# Reshaping a minibinder against a YkgJ family protein

The target is a YkgJ family cysteine cluster protein from Aliiroseovarius, or possibly one domain of it: MSSANTGGAIPALTADCQACMGICCVAPSFEKSAEFALSKPALTPCPHLTDRDRCKIYRNLEWHGFSACEKFDCKGAGQYLTQVVYPGKSWRDTPEQKAAMAESYRRLRRVHDLLEIFTLAKSLPLDADQEAARQAALSSLIPEEGWSEESLKRSEADGLFGRLQTVLATFRSAYARKP

We start from this 94-residue minibinder: MENKIKVRIEYFDYEDEPDFSTDLEADTVEELKDKIEEFVRSLGFDDVDISPLKDEDTGEAFFLSLPWDDDDDNKLIVIKIPADNNELFLEELE

The predicted pose of the binder on its target:
């Protein structure tokens, strides 16, 4: 697959921070704790985020008191946001662009979490109907044209994530078939 | 310390709480299962099947918690077993 995450194929679920604008260092709030050495409000860039969109302490997160970041995995949502949803744009452009990107990131994070979960669900002894539902769920999470700000917003408003939670619940009967 | 058995728990709550990940470790698989059970109950999961699944494509082991049919709860847990621990978990749970 080329570096472009165009629709119809499962996107990379491994983070590639070299292809990312660092939204995970901007969007969430941090609360100073054993896992974050400082507090920051949401939508405020972390002081360790460089102007080249890299975390300057990335190789020593735990030592610097940022163990939560060491454990974090966006599952490729960051580069997808950068490369597919907002090509050529940055959270630095305007406050409105930053807010819009943060909301799209939140939705995309849930998309990529569900992609992983439905991929892992292949290992359950699903019956034919459950496997068909798993494939349909994956298809709904991988739109042919790729995700956009508008399609993410519309899919959430139309109840996609709730419906996929319901599909996962139907897989519980497969646990009774486990050895 | 060097022989500790370790798992990574990924927790997803899409309504009110942020997602997070944590590591649990223990000297034995049985002790670690107890710690996992205690931790997931503290998050409100009463009925988690902690018997591992195996990804036939990769050989990696994991646990997956599924929501209930009649539950409004959007919470999910994935428990990942590092590759160097796989055989211990699979052997003890078979």
């Amino acid at each position: 697959m080329s570096s472009a995450n165009t629709g119809g194929a499962i996107p990379a679920l491994t983070a590639d921070c070299q292809a990312c604008m660092g939204i995970c260092c901007v969007a969430p709030s941090f609360e100073k704790s054993a896992e974050f050495a400082l507090s920051k409000p949401a939508l405020t860039p972390c002081p360790h985020l460089t102007d080249r969109d890299r975390c300057k302490i990335y190789r020593n997160l735990e030592w610097h008191g940022f163990s939560a970041c060491e454990k974090f995995d966006c599952k490729g949502a960051g580069q997808y946001l950068t490369q597919v949803v907002y090509p050529g744009k940055s959270w630095r452009d305007t406050p409105e662009q930053k807010a819009a990107m943060a909301e799209s990131y939140r939705r995309l994070r849930r998309v990529h979490d569900l992609l992983e979960i439905f991929t892992l669900a292949k290992s359950l002894p699903l019956d034919a109907d459950q496997e068909a539902a798993r494939q349909a769920a994956l298809s709904s999470l991988i739109p042919e044209e790729g995700w956009s700000e508008e399609s993410l917003k519309r899919s959430e408003a139309d109840g996609l994530f709730g419906r996929l939670q319901t599909v996962l619940a139907t897989f519980r009967s497969a646990y009774a078939r486990k050895p | 310390m060097e022989n500790k058995i370790k798992v990574r728990i990924e927790y997803f709550d899409y309504e009110d709480e942020p997602d997070f990940s944590t590591d649990l470790e223990a000297d034995t698989v049985e002790e670690l299962k107890d710690k996992i059970e205690e931790f997931v109950r503290s998050l409100g999961f009463d009925d988690v099947d902690i018997s591992p699944l195996k990804d036939e494509d990769t050989g990696e082991a994991f646990f997956l918690s599924l929501p209930w049919d009649d539950d409004d709860d959007n919470k999910l847990i994935v428990i990942k077993i590092p590759a160097d621990n796989n055989e211990l978990f699979l052997e003890e749970l078979e």

The site is largely helical. The target offers a hydrophobic patch, including I117, L120, L124, L168 and Y175, bordered by charged residues such as K71, D113, E116, K122 and R172. The binder meets it with a β-sheet and the adjoining loops.

Every complex we look at is a model, so the binding outcomes are predictions rather than measurements. Each variant is built on the incumbent, the best design so far, and compared with it. Mutations always refer to the binder.

## 1. S65V and P67A

We begin with S65V and P67A, and predicted affinity is higher. Both sit in the binder's fourth strand. S65 has no stable contact, whereas valine just brushes the target's Y175. P67 rests against the target's L168 and A169; alanine gives up those contacts, and the binder's W68 now reaches A169. Elsewhere, the binder's E10 loses both its salt bridge to K75 and its unfavorable proximity to E116.

Valine suits a β-strand and proline generally does not, so a more regular strand is a plausible explanation, though we cannot separate the two mutations. This variant becomes the incumbent.

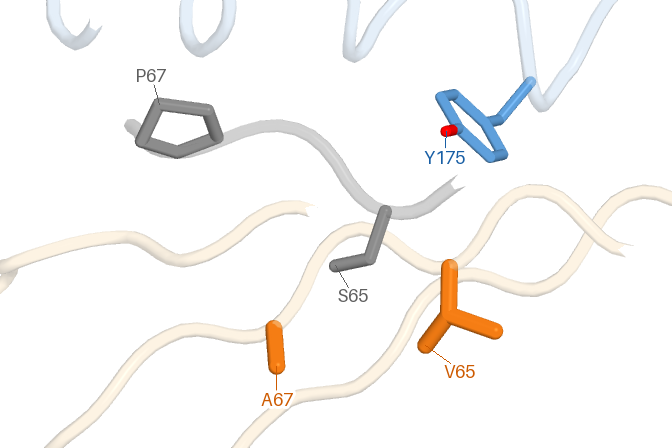
P67A and S65V near the target's Y175, with the old binder laid onto the new pose, old side chains in gray, new ones in orange and target residues in blue. Only one of the repeated predictions is pictured each time, with dashes for its possible hydrogen bonds; only those that persist from model to model count as bonds in the text.

## 2. D57F and F62L

Combining D57F with F62L brings a large predicted loss. In a binder loop, D57 forms a salt bridge with the target's K122, and the phenylalanine replacing it finds no lasting partner. On the fourth strand, leucine at 62 still touches the target's L120, but with a smaller side chain. The binder's L64 also loses the target's A121. The broken charge pair, the reduced packing or both could be responsible. We keep the incumbent.

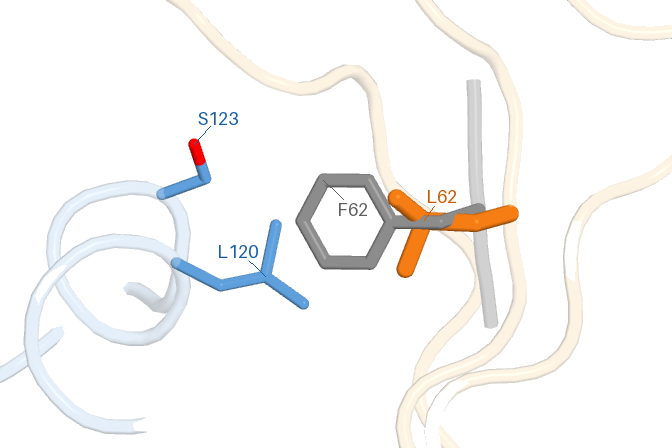
F62L beside the target's L120 and S123.

## 3. R8F and L64W

The pair R8F and L64W is predicted to diminish binding. On the first strand, position 8 lies against the target's K71 with either side chain. On the fourth, tryptophan at 64 keeps leucine's contacts with the target's A121 and L124 and adds I117, L120 and L168. However, the backbone hydrogen bond to Y175 disappears, as does the contact between the binder's W68 and A169.

So touching more of the target need not help. The bulky ring may push the strand out of position, although R8F could contribute too. Neither mutation is kept.

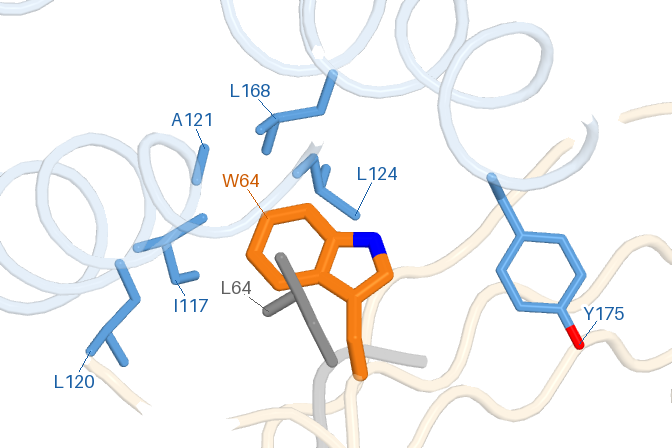
L64W among the target's I117, L120, A121, L124, L168 and Y175.

## 4. E10K and E17Q

With E10K and E17Q, predicted affinity is essentially unchanged. Position 10, in the first strand, only grazes the target's K71 before and after, and loop position 17 makes no consistent contact either way. Even a charge reversal seems tolerated this far out on the rim. The incumbent stays.

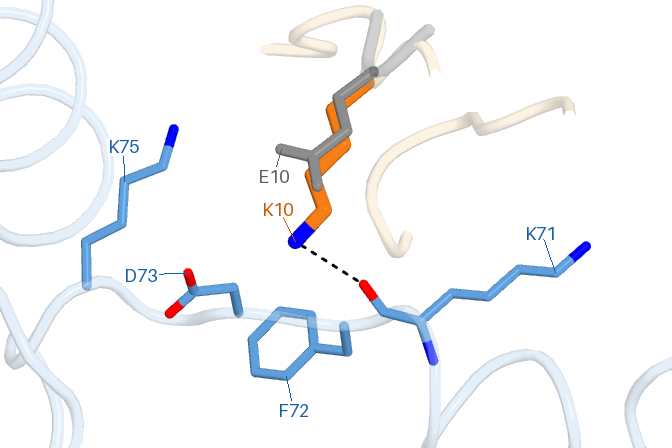
E10K near the target's K71, F72, D73 and K75.

## 5. R8Y, E10Q and E56V

Together, R8Y, E10Q and E56V yield a predicted gain. Tyrosine at 8 keeps the contact with the target's K71 without putting a positive charge beside it, and the binder's D23 now pairs with that lysine. Q10 lightly touches the target's A68, K71 and F72.

The clearest difference is at loop position 56. Glutamate has no regular contact there, but valine settles against the target's K122 and S123, with a backbone hydrogen bond to S123. That may anchor the loop, though the credit belongs to the set. All three mutations go forward.

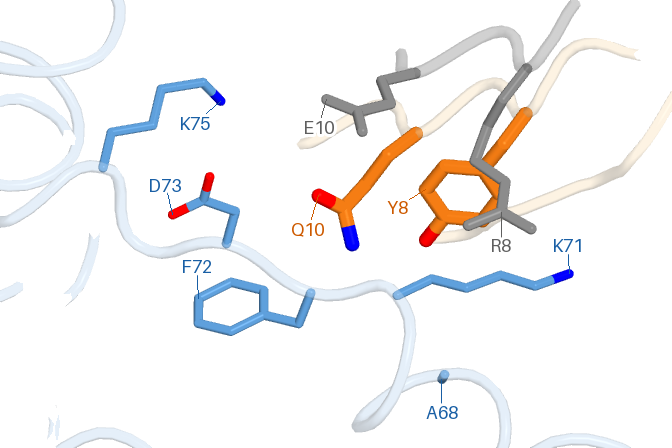
E10Q and R8Y near the target's A68, K71, F72, D73 and K75.

## 6. Y14F, S21D and N74Q

Next come Y14F, S21D and N74Q, for which predicted affinity is lower. The binder's Y14, in a loop, lies along the target's R109, R110 and D113 and hydrogen-bonds to D113. Phenylalanine has no hydroxyl to offer, and it sits against R110, L114 and Q165 as the whole pose shifts.

In the second strand, S21D trades a hydrogen bond to the target's E35 for a salt bridge to K71. In the fifth, N74Q retains only part of the hydrogen bonding to Q165. These polar contacts may help hold the binder's orientation, and we keep the incumbent.

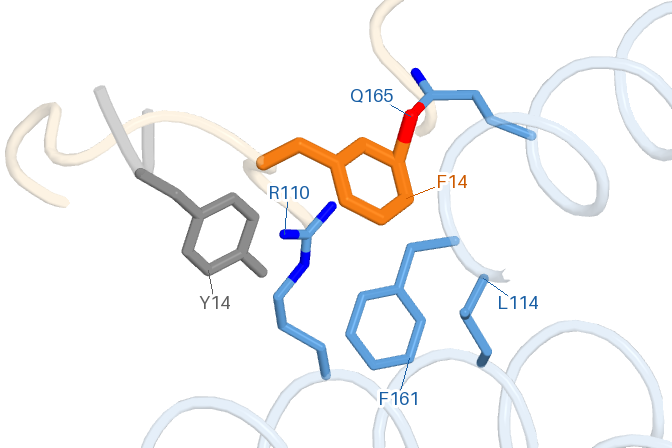
Y14F with the target's R110, L114, F161 and Q165, the old binder laid onto the new pose.

## 7. F12R and D49E

F12R with D49E leaves predicted binding about where it was. The loop residue F12 scarcely reaches the target's R109, and arginine there brings like charges together, with no evident net cost. On the third strand, glutamate at 49 does what aspartate does: it lies against the target's R172 and Y175 and forms a salt bridge with R172. We carry neither forward.

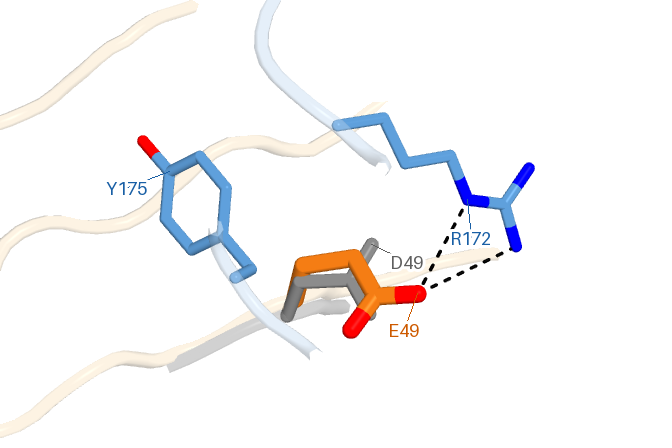
D49E beside the target's R172 and Y175.

## 8. E17D, D49E and N74L

For E17D, D49E and N74L, the prediction is again roughly level. Position 17 stays peripheral, brushing the target's P28 instead of S29, and E49 preserves the R172 salt bridge. Leucine at 74 cannot make asparagine's side-chain hydrogen bond to the target's Q165, but it keeps the backbone bond and adds contact with L168 and A169. Nonpolar packing may compensate for the polar loss. The incumbent stands.

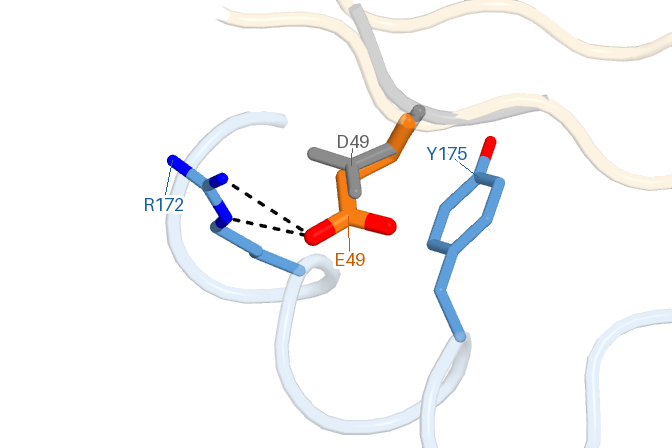
D49E with the target's R172 and Y175.

## 9. D49E and S51A

Pairing D49E with S51A is predicted to boost binding. The contacts do not show why: position 49 still engages the target's R172 and Y175, and its strand neighbor 51 still rests on Y175.

Since D49E appears in both of the preceding level variants, suspicion falls on S51A, whose methyl group may suit an aromatic ring better than a hydroxyl does. We have not seen it alone, however. Both mutations enter the incumbent.

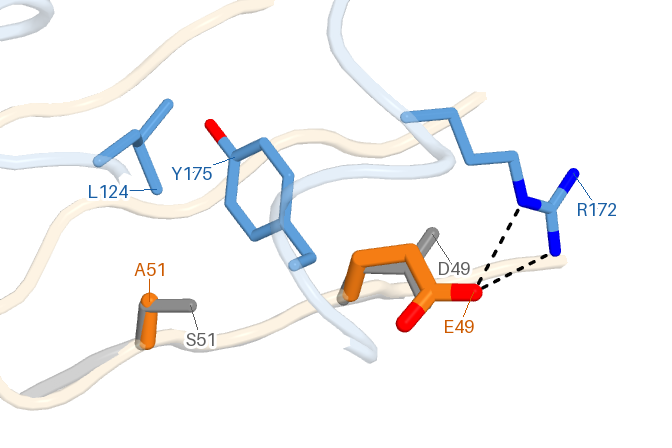
D49E and S51A near the target's L124, R172 and Y175.

## 10. D23E and L76A

Predicted affinity is higher with D23E and L76A. At first sight both subtract something. In the second strand, E23 loses aspartate's salt bridge to the target's K71. In the fifth, A76 keeps leucine's contact with I117 but no longer reaches L168.

But look at the neighbors. The binder's D55 now meets the target's L120, while L64 regains A121 and makes a backbone hydrogen bond to Y175 in place of packing against it. A smaller residue at 76 may let the sheet sit more comfortably on the helices. This pair is carried forward.

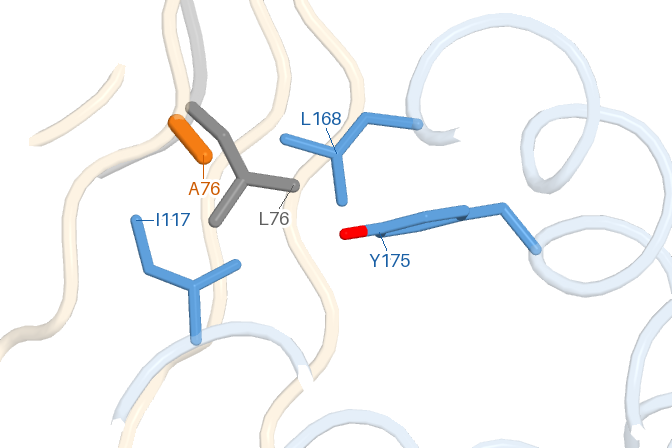
L76A near the target's I117, L168 and Y175.

## 11. Y8R and A76F

Introducing Y8R and A76F gives a predicted loss. Arginine at 8 still touches the target's K71, but restores a positive charge next to it. Phenylalanine at 76 adds L168 to the I117 contact, while the binder's L66 loses L168 and picks up R172. The binder's S21 also lets go of E35, and D55 of L120. The ring may be crowding its neighbors, though the charge could matter too. The incumbent is unchanged.

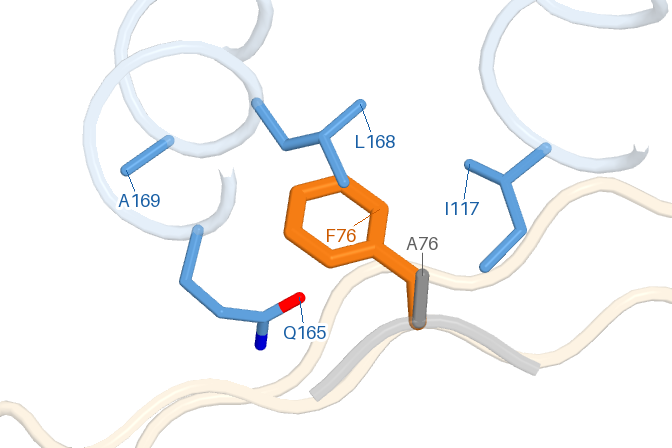
A76F among the target's I117, Q165, L168 and A169.

## 12. F12R and L53I

F12R and L53I together lower predicted affinity. R12 again approaches the target's like-charged R109. On the third strand, isoleucine at 53 keeps leucine's contacts with the target's S123 and L124 and adds L120. Yet the binder's V56 loses its hold on K122 and S123, including the backbone hydrogen bond.

F12R is tolerated in variant 7, so I suspect that branching close to the backbone at 53 disturbs the adjoining loop. We keep neither mutation.

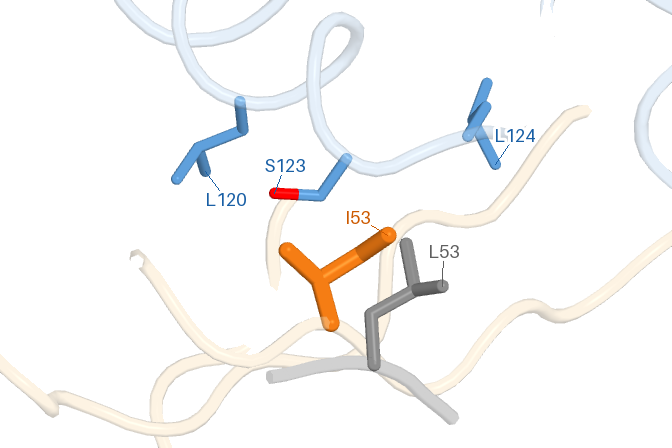
L53I beside the target's L120, S123 and L124.

## 13. F62Y and A76F

With F62Y and A76F, predicted affinity is much lower. F62 lies against the target's L120 and S123; tyrosine stays on L120 and hydrogen-bonds to its backbone and to S123. F76 again touches I117 and L168, with the same surrounding losses as in variant 11.

The drop is larger here, which hints that the hydroxyl at 62 is costly despite its new bonds, perhaps because it must shed water to fit. The incumbent remains.

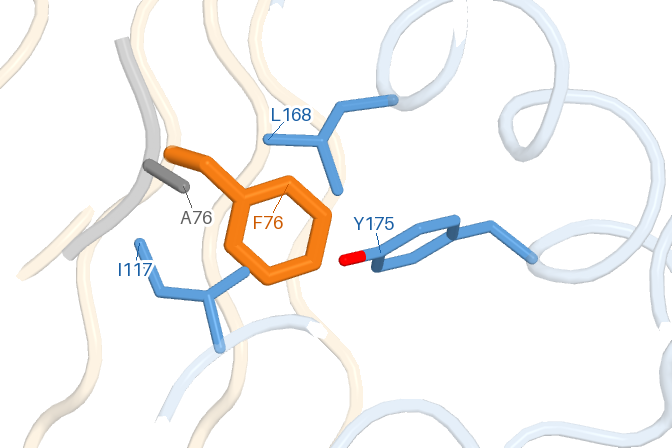
A76F near the target's I117, L168 and Y175.

## 14. V65L and L66F

V65L with L66F is predicted to diminish binding. Position 65 only skims the target's Y175 with either residue. Next door on the fourth strand, L66 touches the target's L168 and Y175, whereas phenylalanine keeps Y175 but leaves L168 for A169 and R172. The binder's D47 and E49 both lose their salt bridges to R172, so the ring may be displacing that arginine. These mutations are dropped.

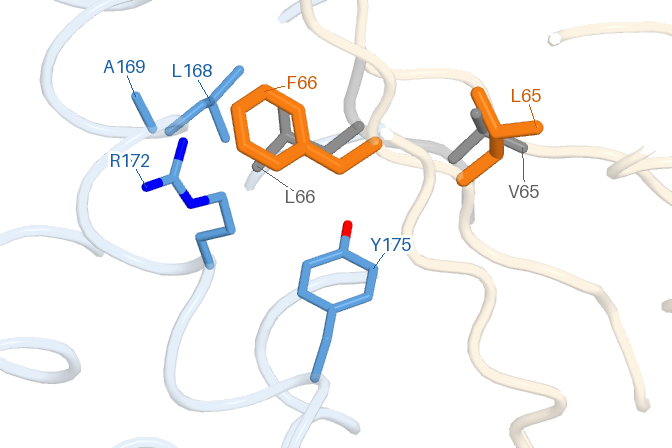
L66F and V65L near the target's L168, A169, R172 and Y175.

## 15. Y8R, F12R and A76F

The combination of Y8R, F12R and A76F comes out as a predicted loss. R8 no longer holds the target's K71, and R12 sits close to the positive R109. F76 leaves I117 for Q165, L168 and A169, while the binder's L64 loses its backbone hydrogen bond to Y175. Every variant containing A76F fares worse, which fits a preference for a small residue there, although it never appears alone. We keep the incumbent.

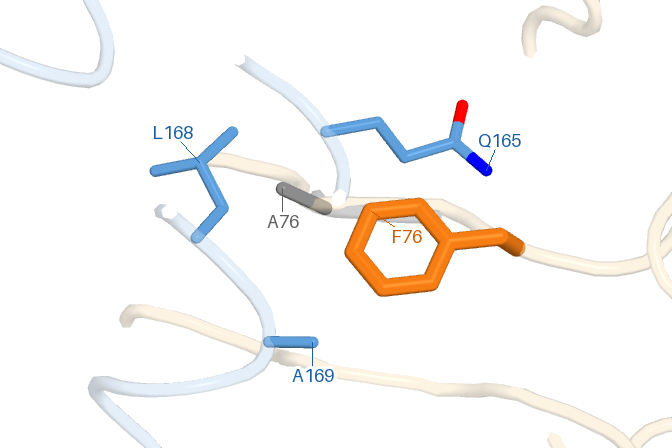
A76F with the target's Q165, L168 and A169, the old binder laid onto the new pose.

## What this target asks of a binder

The best design overall is variant 10, carrying R8Y, E10Q, D23E, D49E, S51A, E56V, S65V, P67A and L76A. Its predicted affinity is far higher than that of the start, and its interface is modeled with confidence.

Here is its sequence: MENKIKVYIQYFDYEDEPDFSTELEADTVEELKDKIEEFVRSLGFDDVEIAPLKDVDTGEAFFLVLAWDDDDDNKAIVIKIPADNNELFLEELE

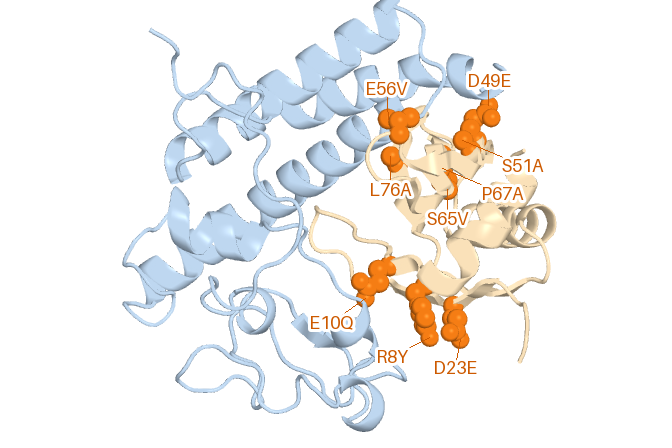
The whole final complex, with the target in pale blue, the binder in pale orange and side chains that differ from the start as orange spheres.

Because the mutations come in groups, preferences at single positions are inferences. At the center, the predictions favor nonpolar side chains of well-matched size. The binder's L53, F62, L64, L66 and V78 cover the target's I117, L120, A121, L124, L168 and Y175, with small alanines at 51 and 76. Alongside them, the favored design has valine at 56 against K122 and S123, and valine at 65 and alanine at 67 in the fourth strand.

Around that center, the predictions favor complementary polar groups. The binder's D47 and E49 pair with the target's R172, D57 with K122, D16 with R106 and K80 with E116. Its Y14 hydrogen-bonds to D113, S21 to E35 and N74 to Q165, and an uncharged Y8 rests on K71.

The predictions disfavor variants that put bulky rings at 64, 66 or 76, replace F62 with leucine or tyrosine, swap L53 for isoleucine, or return arginine to position 8. They also disfavor those that remove the charge at 57 or the hydroxyl at 14. Above all, they argue against an added contact that costs the backbone hydrogen bonds and salt bridges around it.